# Nanobody swaps against a DUF5611 domain-containing protein

Target, a DUF5611 domain-containing protein from Thermoplasmatales: MVRDYPVKRNFKTDLETLLSKCRTYDPEANARDGHIFMSVPGLKRIEIYAEGKKIFVTTETDTGYREPEKTVKIYNALIEDLTGYSAKERKKMLTK

Starting nanobody, numbered sequentially along the chain: QVQLQESGGGLVQAGSSLRLACAATGSSGPITSMGWYRQAPGKQRGMVAIITILLLAKYADSVKGRFTISRDNAKNTVYLQMNSLKPEDTATYYCHARERTTRYGYVSEPDYWGQGTQVTVSS

The predicted pose of the binder on its target:
Amino acid sequence: MVRDYPVKRNFKTDLETLLSKCRTYDPEANARDGHIFMSVPGLKRIEIYAEGKKIFVTTETDTGYREPEKTVKIYNALIEDLTGYSAKERKKMLTK
Amino acid sequence: QVQLQESGGGLVQAGSSLRLACAATGSSGPITSMGWYRQAPGKQRGMVAIITILLLAKYADSVKGRFTISRDNAKNTVYLQMNSLKPEDTATYYCHARERTTRYGYVSEPDYWGQGTQVTVSS
């Protein structure tokens, strides 16, 4: 699944900053060709890149993982760390 | 500069347990991950277990279910509980830490290695 997320004005989107934040979730997170590749419990593949003041995230679910509520918490924390917006703030942005 | 002090290695019989510890001192920023790698003679150094500052852990397949990594963030100390040891676990175990620092707005993530502690498992 591919999603895009806005990034707060004061948040840096350079590769090194993003990768450093990702490494607090997956110490084996790595970058190739400007894209970050990582995994967390429940998401066997996450690919992240930035363009402008947005990040673009592709995920592949680990369908054998049995604690999806933990996955959601970890993923939301990751996106908040990268963007500066909580899941609640992002939901408000999308509701009309 | 970060310095890593490992302890807890030794010679044990197969089926025994050991607990490794590694303390990090001298950091100027957070130690974002800590863990162990191991190297047996004639082999490449390979990951055993790593734990992040958020207490999220990864393990090599060969040690899952037998080894447990844990971390005390207040002490910058990581522990590896090694149960059901096998002769294949014989290696030098190296503590690894990654520091996150910021200079003039730029992020840097230097890696640090311990001197290694020997674990020998006899049959």

All structures and outcomes here are computed predictions, not measurements.

## Around the binder's CDR loops

Problem 1. Is Ala57Thr, in the binder's CDR2, predicted to be deleterious to binding?

Solution. Yes, severely: the variant has no reliable docked position. Ala57 makes no lasting target contact, so contacts do not explain the result. A larger, branched side chain may disturb its binder neighbors Leu56 and Lys58, which both touch the target. The starting design remains the incumbent, the best so far.

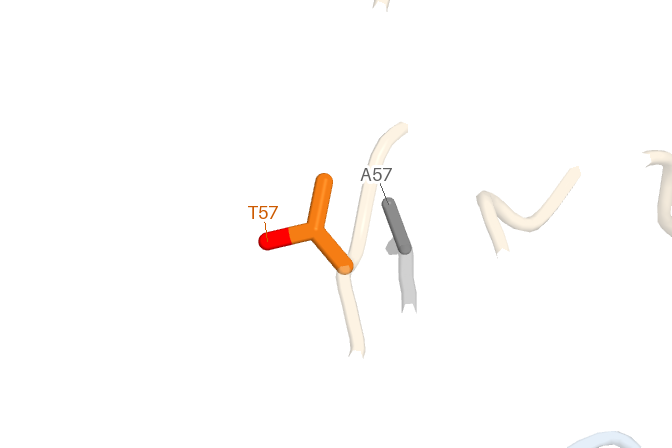
Ala57Thr has no target residue near enough to draw; close-ups show old side chains in gray, new ones in orange and target residues in blue. Throughout, dashed lines are the polar contacts of just the one model drawn; the text goes by what most predictions agree on, which may be fewer bonds.

Problem 2. Rate Pro110Ala, in CDR3: helps, hurts, or neutral?

Solution. It helps predicted binding and joins the incumbent. Neither residue holds a target contact. Elsewhere, binder Lys58, Tyr106 and Val107 gain contacts with target Pro27, Lys12 and Thr17 respectively, while binder Leu56 loses target Ile74. Removing the rigid proline may let CDR3 settle against the target.

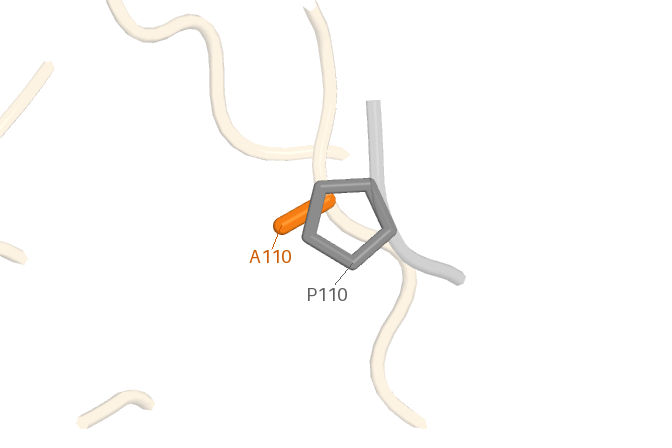
Pro110Ala, with no target residue close enough to show.

Problem 3. Make a call on Leu54Met, in CDR2: keep, cut, or indifferent?

Solution. Cut; modelled binding worsens. Both side chains rest against target Thr24 and Tyr25. Binder Leu56 regains target Ile74, but binder Arg98 loses its hydrogen bond to the backbone of target Pro27. Branched leucine may seat the binder better than flexible methionine.

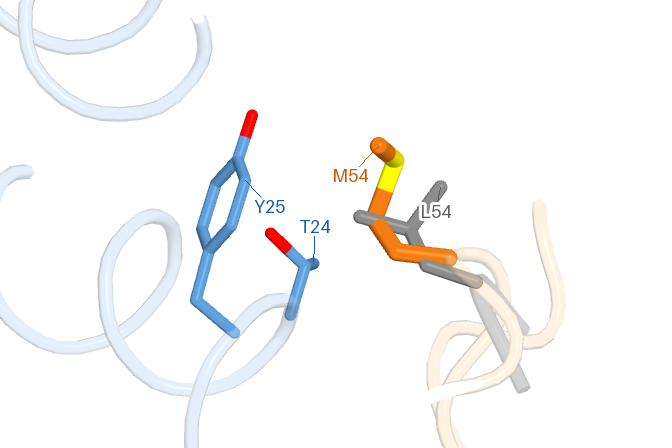
Leu54Met beside target Thr24 and Tyr25.

Problem 4. Would Ser108Lys, in CDR3, hurt the binder's predicted grip?

Solution. No, it should hold steady, and the incumbent stays. Serine only grazes target Glu16 and Ser20. Lysine could in principle pair with the glutamate, but it forms no lasting contact.

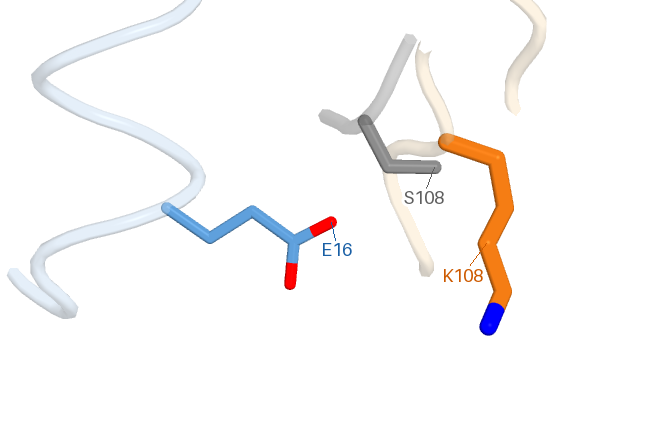
Ser108Lys near target Glu16.

Problem 5. Would Ser28Thr, in CDR1, count as affinity-maturing in the predictions?

Solution. No, computed affinity stays about flat, and the swap is not kept. Neither residue engages the target, so the extra methyl group probably has nothing to meet.

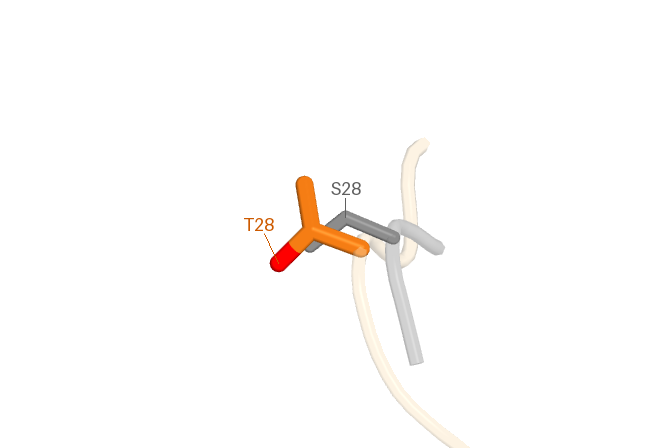
Ser28Thr, with no target residue within drawing range.

## The target's Arg23 to Pro27 patch

Problem 6. Is the binder expected to bind better or worse after Thr52Asn + Arg98Asp?

Solution. Far worse, with no dependable pose. In the incumbent, CDR2's Thr52 hydrogen-bonds to the backbone of target Thr24 and nestles against Thr24 and Pro27. CDR3's Arg98 lies against target Arg23, despite their like charges, and hydrogen-bonds to the target's Pro27 backbone. Aspartate would complement Arg23 in charge but cannot donate that bond. The pair is dropped, and neither swap can be blamed alone.

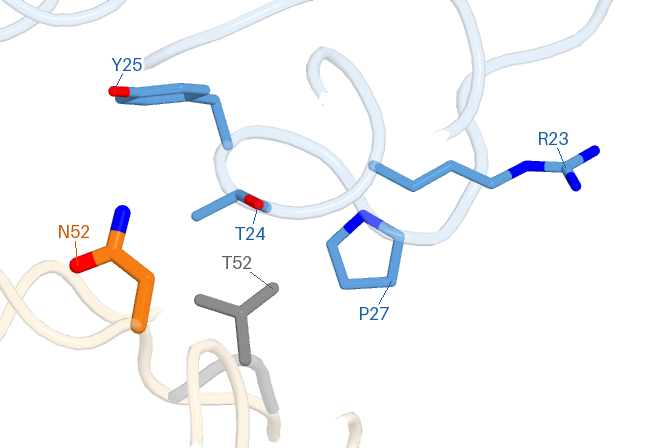
Thr52Asn among target Arg23, Thr24, Tyr25 and Pro27.

Problem 7. Is Thr52Ser deleterious to modelled binding?

Solution. No, it is about neutral, and the incumbent keeps threonine. Serine preserves the backbone hydrogen bond and the contacts with target Thr24 and Pro27, while binder Ile50 and Lys58 pick up contact with target Glu28. A small hydroxyl side chain appears sufficient here.

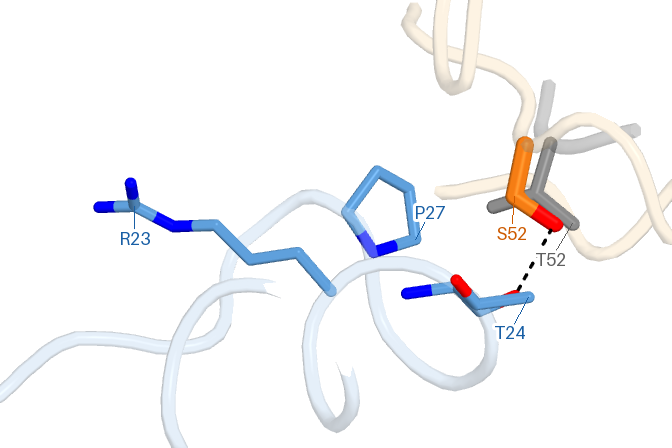
Thr52Ser with target Arg23, Thr24 and Pro27.

Problem 8. Rate Arg98Trp: helps, hurts, or neutral?

Solution. It hurts predicted binding and is discarded. Tryptophan still leans on target Arg23 and removes the like-charge pairing, but the hydrogen bond to the target's Pro27 backbone disappears. Binder Glu109 also loses its hydrogen bond to target Ser20. Arginine's reach and bonding seem to outweigh any repulsion.

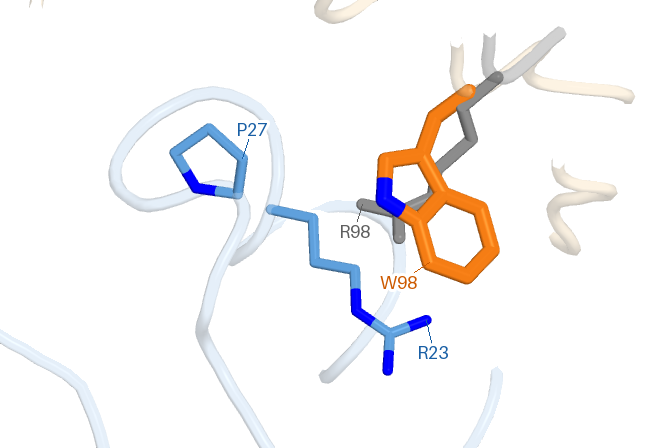
Arg98Trp next to target Arg23 and Pro27.

Problem 9. What is the call on Arg98Tyr: keep, cut, or indifferent?

Solution. Cut; computed binding worsens sharply. The variant cannot be placed with confidence, so its contacts are unknown. As with tryptophan, a rigid ring may be unable both to lie along target Arg23 and to bond to the target backbone.

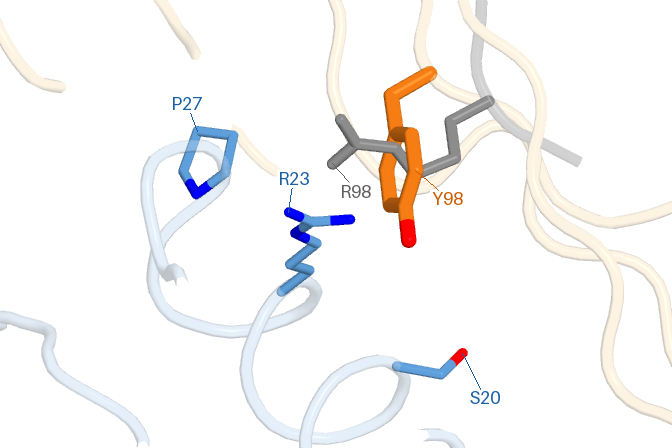
Arg98Tyr with target Ser20, Arg23 and Pro27.

Problem 10. Would Thr52Asp + Arg98Phe hurt the modelled grip?

Solution. Yes, it is predicted to weaken greatly, with no trustworthy pose, and the incumbent stands. Aspartate puts a negative charge where the binder's hydroxyl met target backbone, and phenylalanine's ring cannot supply arginine's hydrogen bond. Either or both could be responsible.

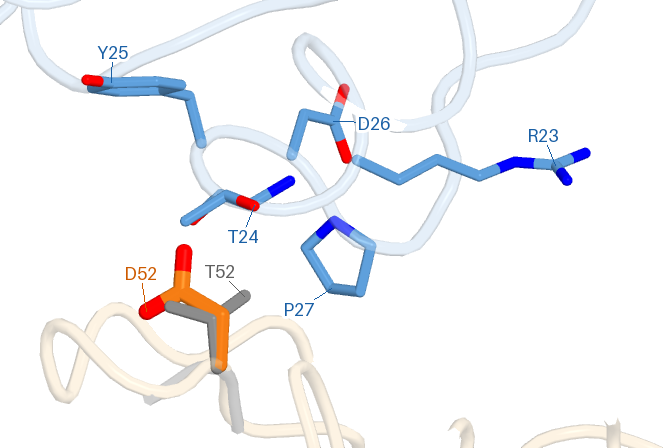
Thr52Asp, laid onto the earlier design's pose, with target Arg23, Thr24, Tyr25, Asp26 and Pro27.

## CDR3 near target Lys12

Problem 11. Would Tyr104Thr be expected to mature affinity?

Solution. No, predicted affinity is roughly level, and the swap is left out. Both residues merely brush target Lys12, which suggests the ring contributes little.

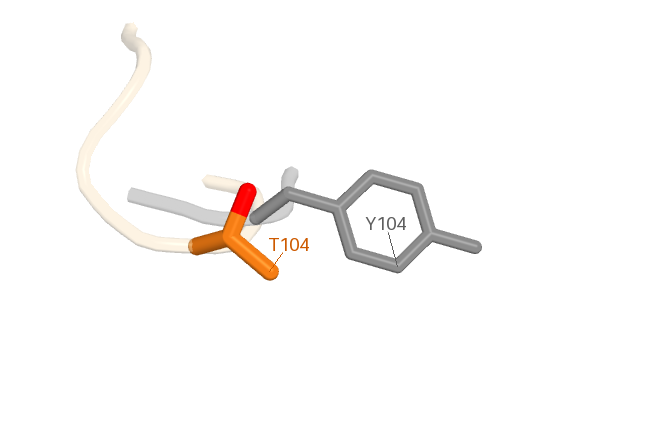
Tyr104Thr, with no target residue near enough to appear.

Problem 12. Should predicted binding be better or worse after Tyr104Met + Tyr106Thr?

Solution. Neither; it should be similar, so the incumbent stays. Binder position 104 still only skims target Lys12. Binder Tyr106 lies against target Lys12 and Asp14, whereas threonine just reaches Lys12. Gains elsewhere may compensate: the backbone of binder Gly105 hydrogen-bonds to Lys12, and binder Ile53 and Leu56 contact target Thr24 and Ile74 respectively.

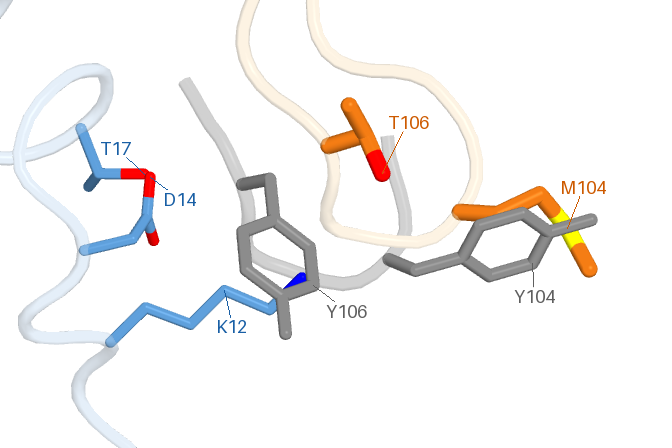
Tyr104Met + Tyr106Thr with target Lys12, Asp14 and Thr17.

Problem 13. Is Gly105Leu deleterious to computed binding?

Solution. No, it is essentially neutral and is not carried forward. Glycine lightly touches target Lys12 and Thr17. Leucine presses against Lys12, but binder Tyr106 loses its own contact there, so one contact apparently just replaces another.

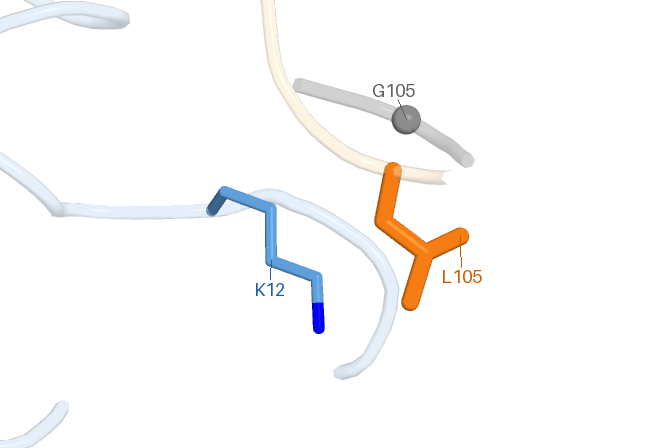
Gly105Leu beside target Lys12.

## CDR2 and CDR3 along the target's Ser20 to Glu28

Problem 14. Rate Ile50Met + Thr101Leu: helps, hurts, or neutral?

Solution. The pair helps in the prediction, and both swaps enter the incumbent. In CDR2, Met50 contacts target Pro27 as isoleucine did, a nonpolar match for the proline ring. CDR3 position 101 has no stable target contact before or after. Binder framework residue Met47 newly meets target Glu28. The fit may be subtly improved, but the credit cannot be divided.

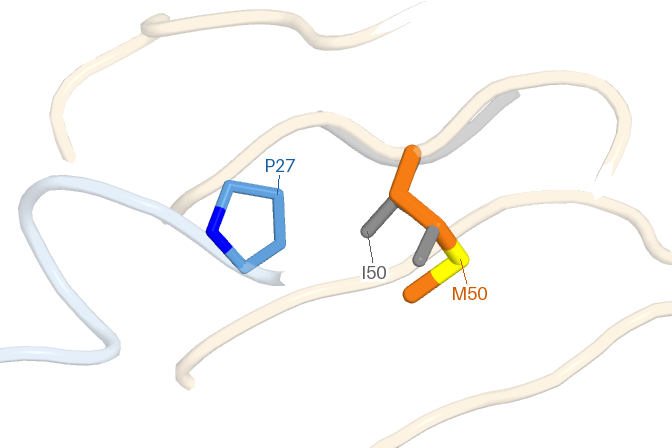
Ile50Met against target Pro27.

Problem 15. Make a call on Thr52Val + Leu56Met, both in CDR2: keep, cut, or indifferent?

Solution. Cut; predicted binding falls steeply. Valine has threonine's shape without its hydroxyl, and it keeps target Pro27 but loses both the hydrogen bond and the contact with target Thr24. Met56 retains target Tyr25 and Ile74 and adds Pro41.

Other contacts shift too. Binder Leu54 trades target Thr24 for Ile74, binder Ile53 gains target Tyr25, and binder Met47 loses target Glu28. Binder Arg100 exchanges a hydrogen bond to the target's Ser20 backbone for one to Thr24. The missing hydroxyl is a plausible cause, though neither swap is tested alone.

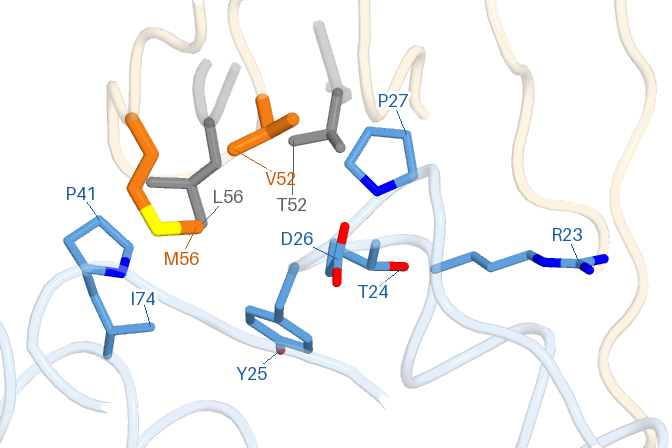
Thr52Val + Leu56Met with target Arg23, Thr24, Tyr25, Asp26, Pro27, Pro41 and Ile74.

Problem 16. Would Glu109Asn, in CDR3, hurt the binder's predicted grip?

Solution. No, it is expected to improve it, and the swap joins the incumbent. Glutamate touches and hydrogen-bonds to target Ser20 and forms a salt bridge with target Arg23. Asparagine gives up the bridge but stays against Ser20, bonding through its own backbone.

Meanwhile, binder Arg100 drops its hydrogen bonds to Ser20 and gains contact with target Lys21, a hydrogen bond to Thr24 and a salt bridge with Asp81. Removing a nearby negative charge may free this arginine to find better partners.

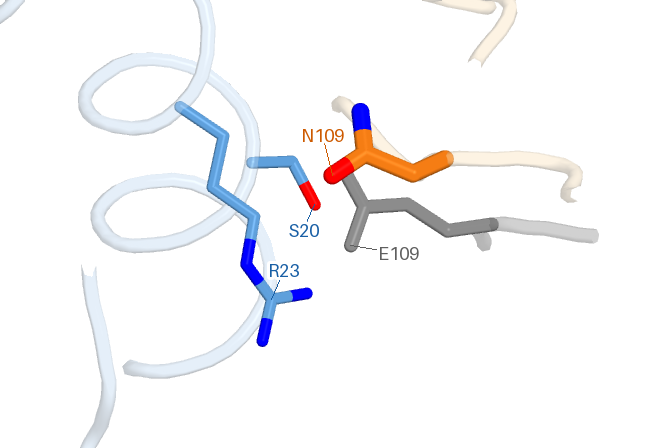
Glu109Asn with target Ser20 and Arg23.

## The whole interface

The best design carries Ile50Met + Thr101Leu + Glu109Asn + Pro110Ala. It is predicted to bind far better than the start, with a confidently modelled interface.

Final sequence: QVQLQESGGGLVQAGSSLRLACAATGSSGPITSMGWYRQAPGKQRGMVAMITILLLAKYADSVKGRFTISRDNAKNTVYLQMNSLKPEDTATYYCHARERLTRYGYVSNADYWGQGTQVTVSS

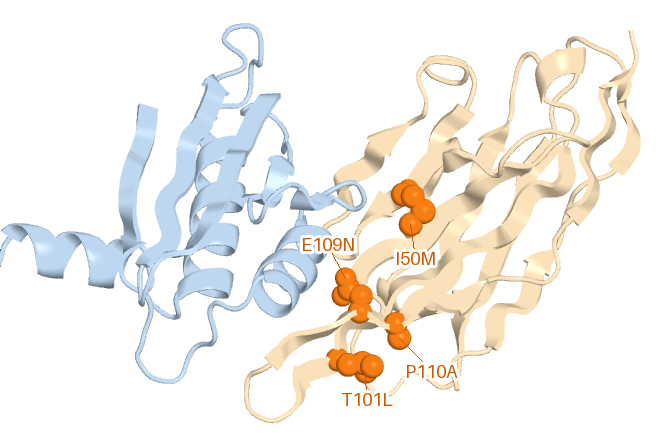
The final complex, with the target pale blue, the binder pale orange and side chains that differ from the start as orange spheres.

In CDR2, the predictions favor nonpolar side chains over target Tyr25, Pro27, Pro41 and Ile74, supplied by binder Met50, Leu54 and Leu56. Binder position 52 suits threonine or serine, although its hydrogen bond is absent from the final model. Binder Lys58, never varied, pairs with target Asp26 and hydrogen-bonds to Ser39.

In CDR3, they favor arginine at 98, against target Arg23 and the Pro27 backbone, neutral asparagine at 109, and alanine over proline at 110. Binder Arg100 reaches target Asp81, and binder Val107 covers target Thr17, Ser20 and Lys21. Binder positions 28, 104 to 106 and 108 tolerate the swaps tried, without clear gain.

The predictions argue against aromatic rings at binder position 98, methionine at 54 and threonine at 57. Every variant lacking a hydroxyl at 52 also fares much worse, though each carries a second swap.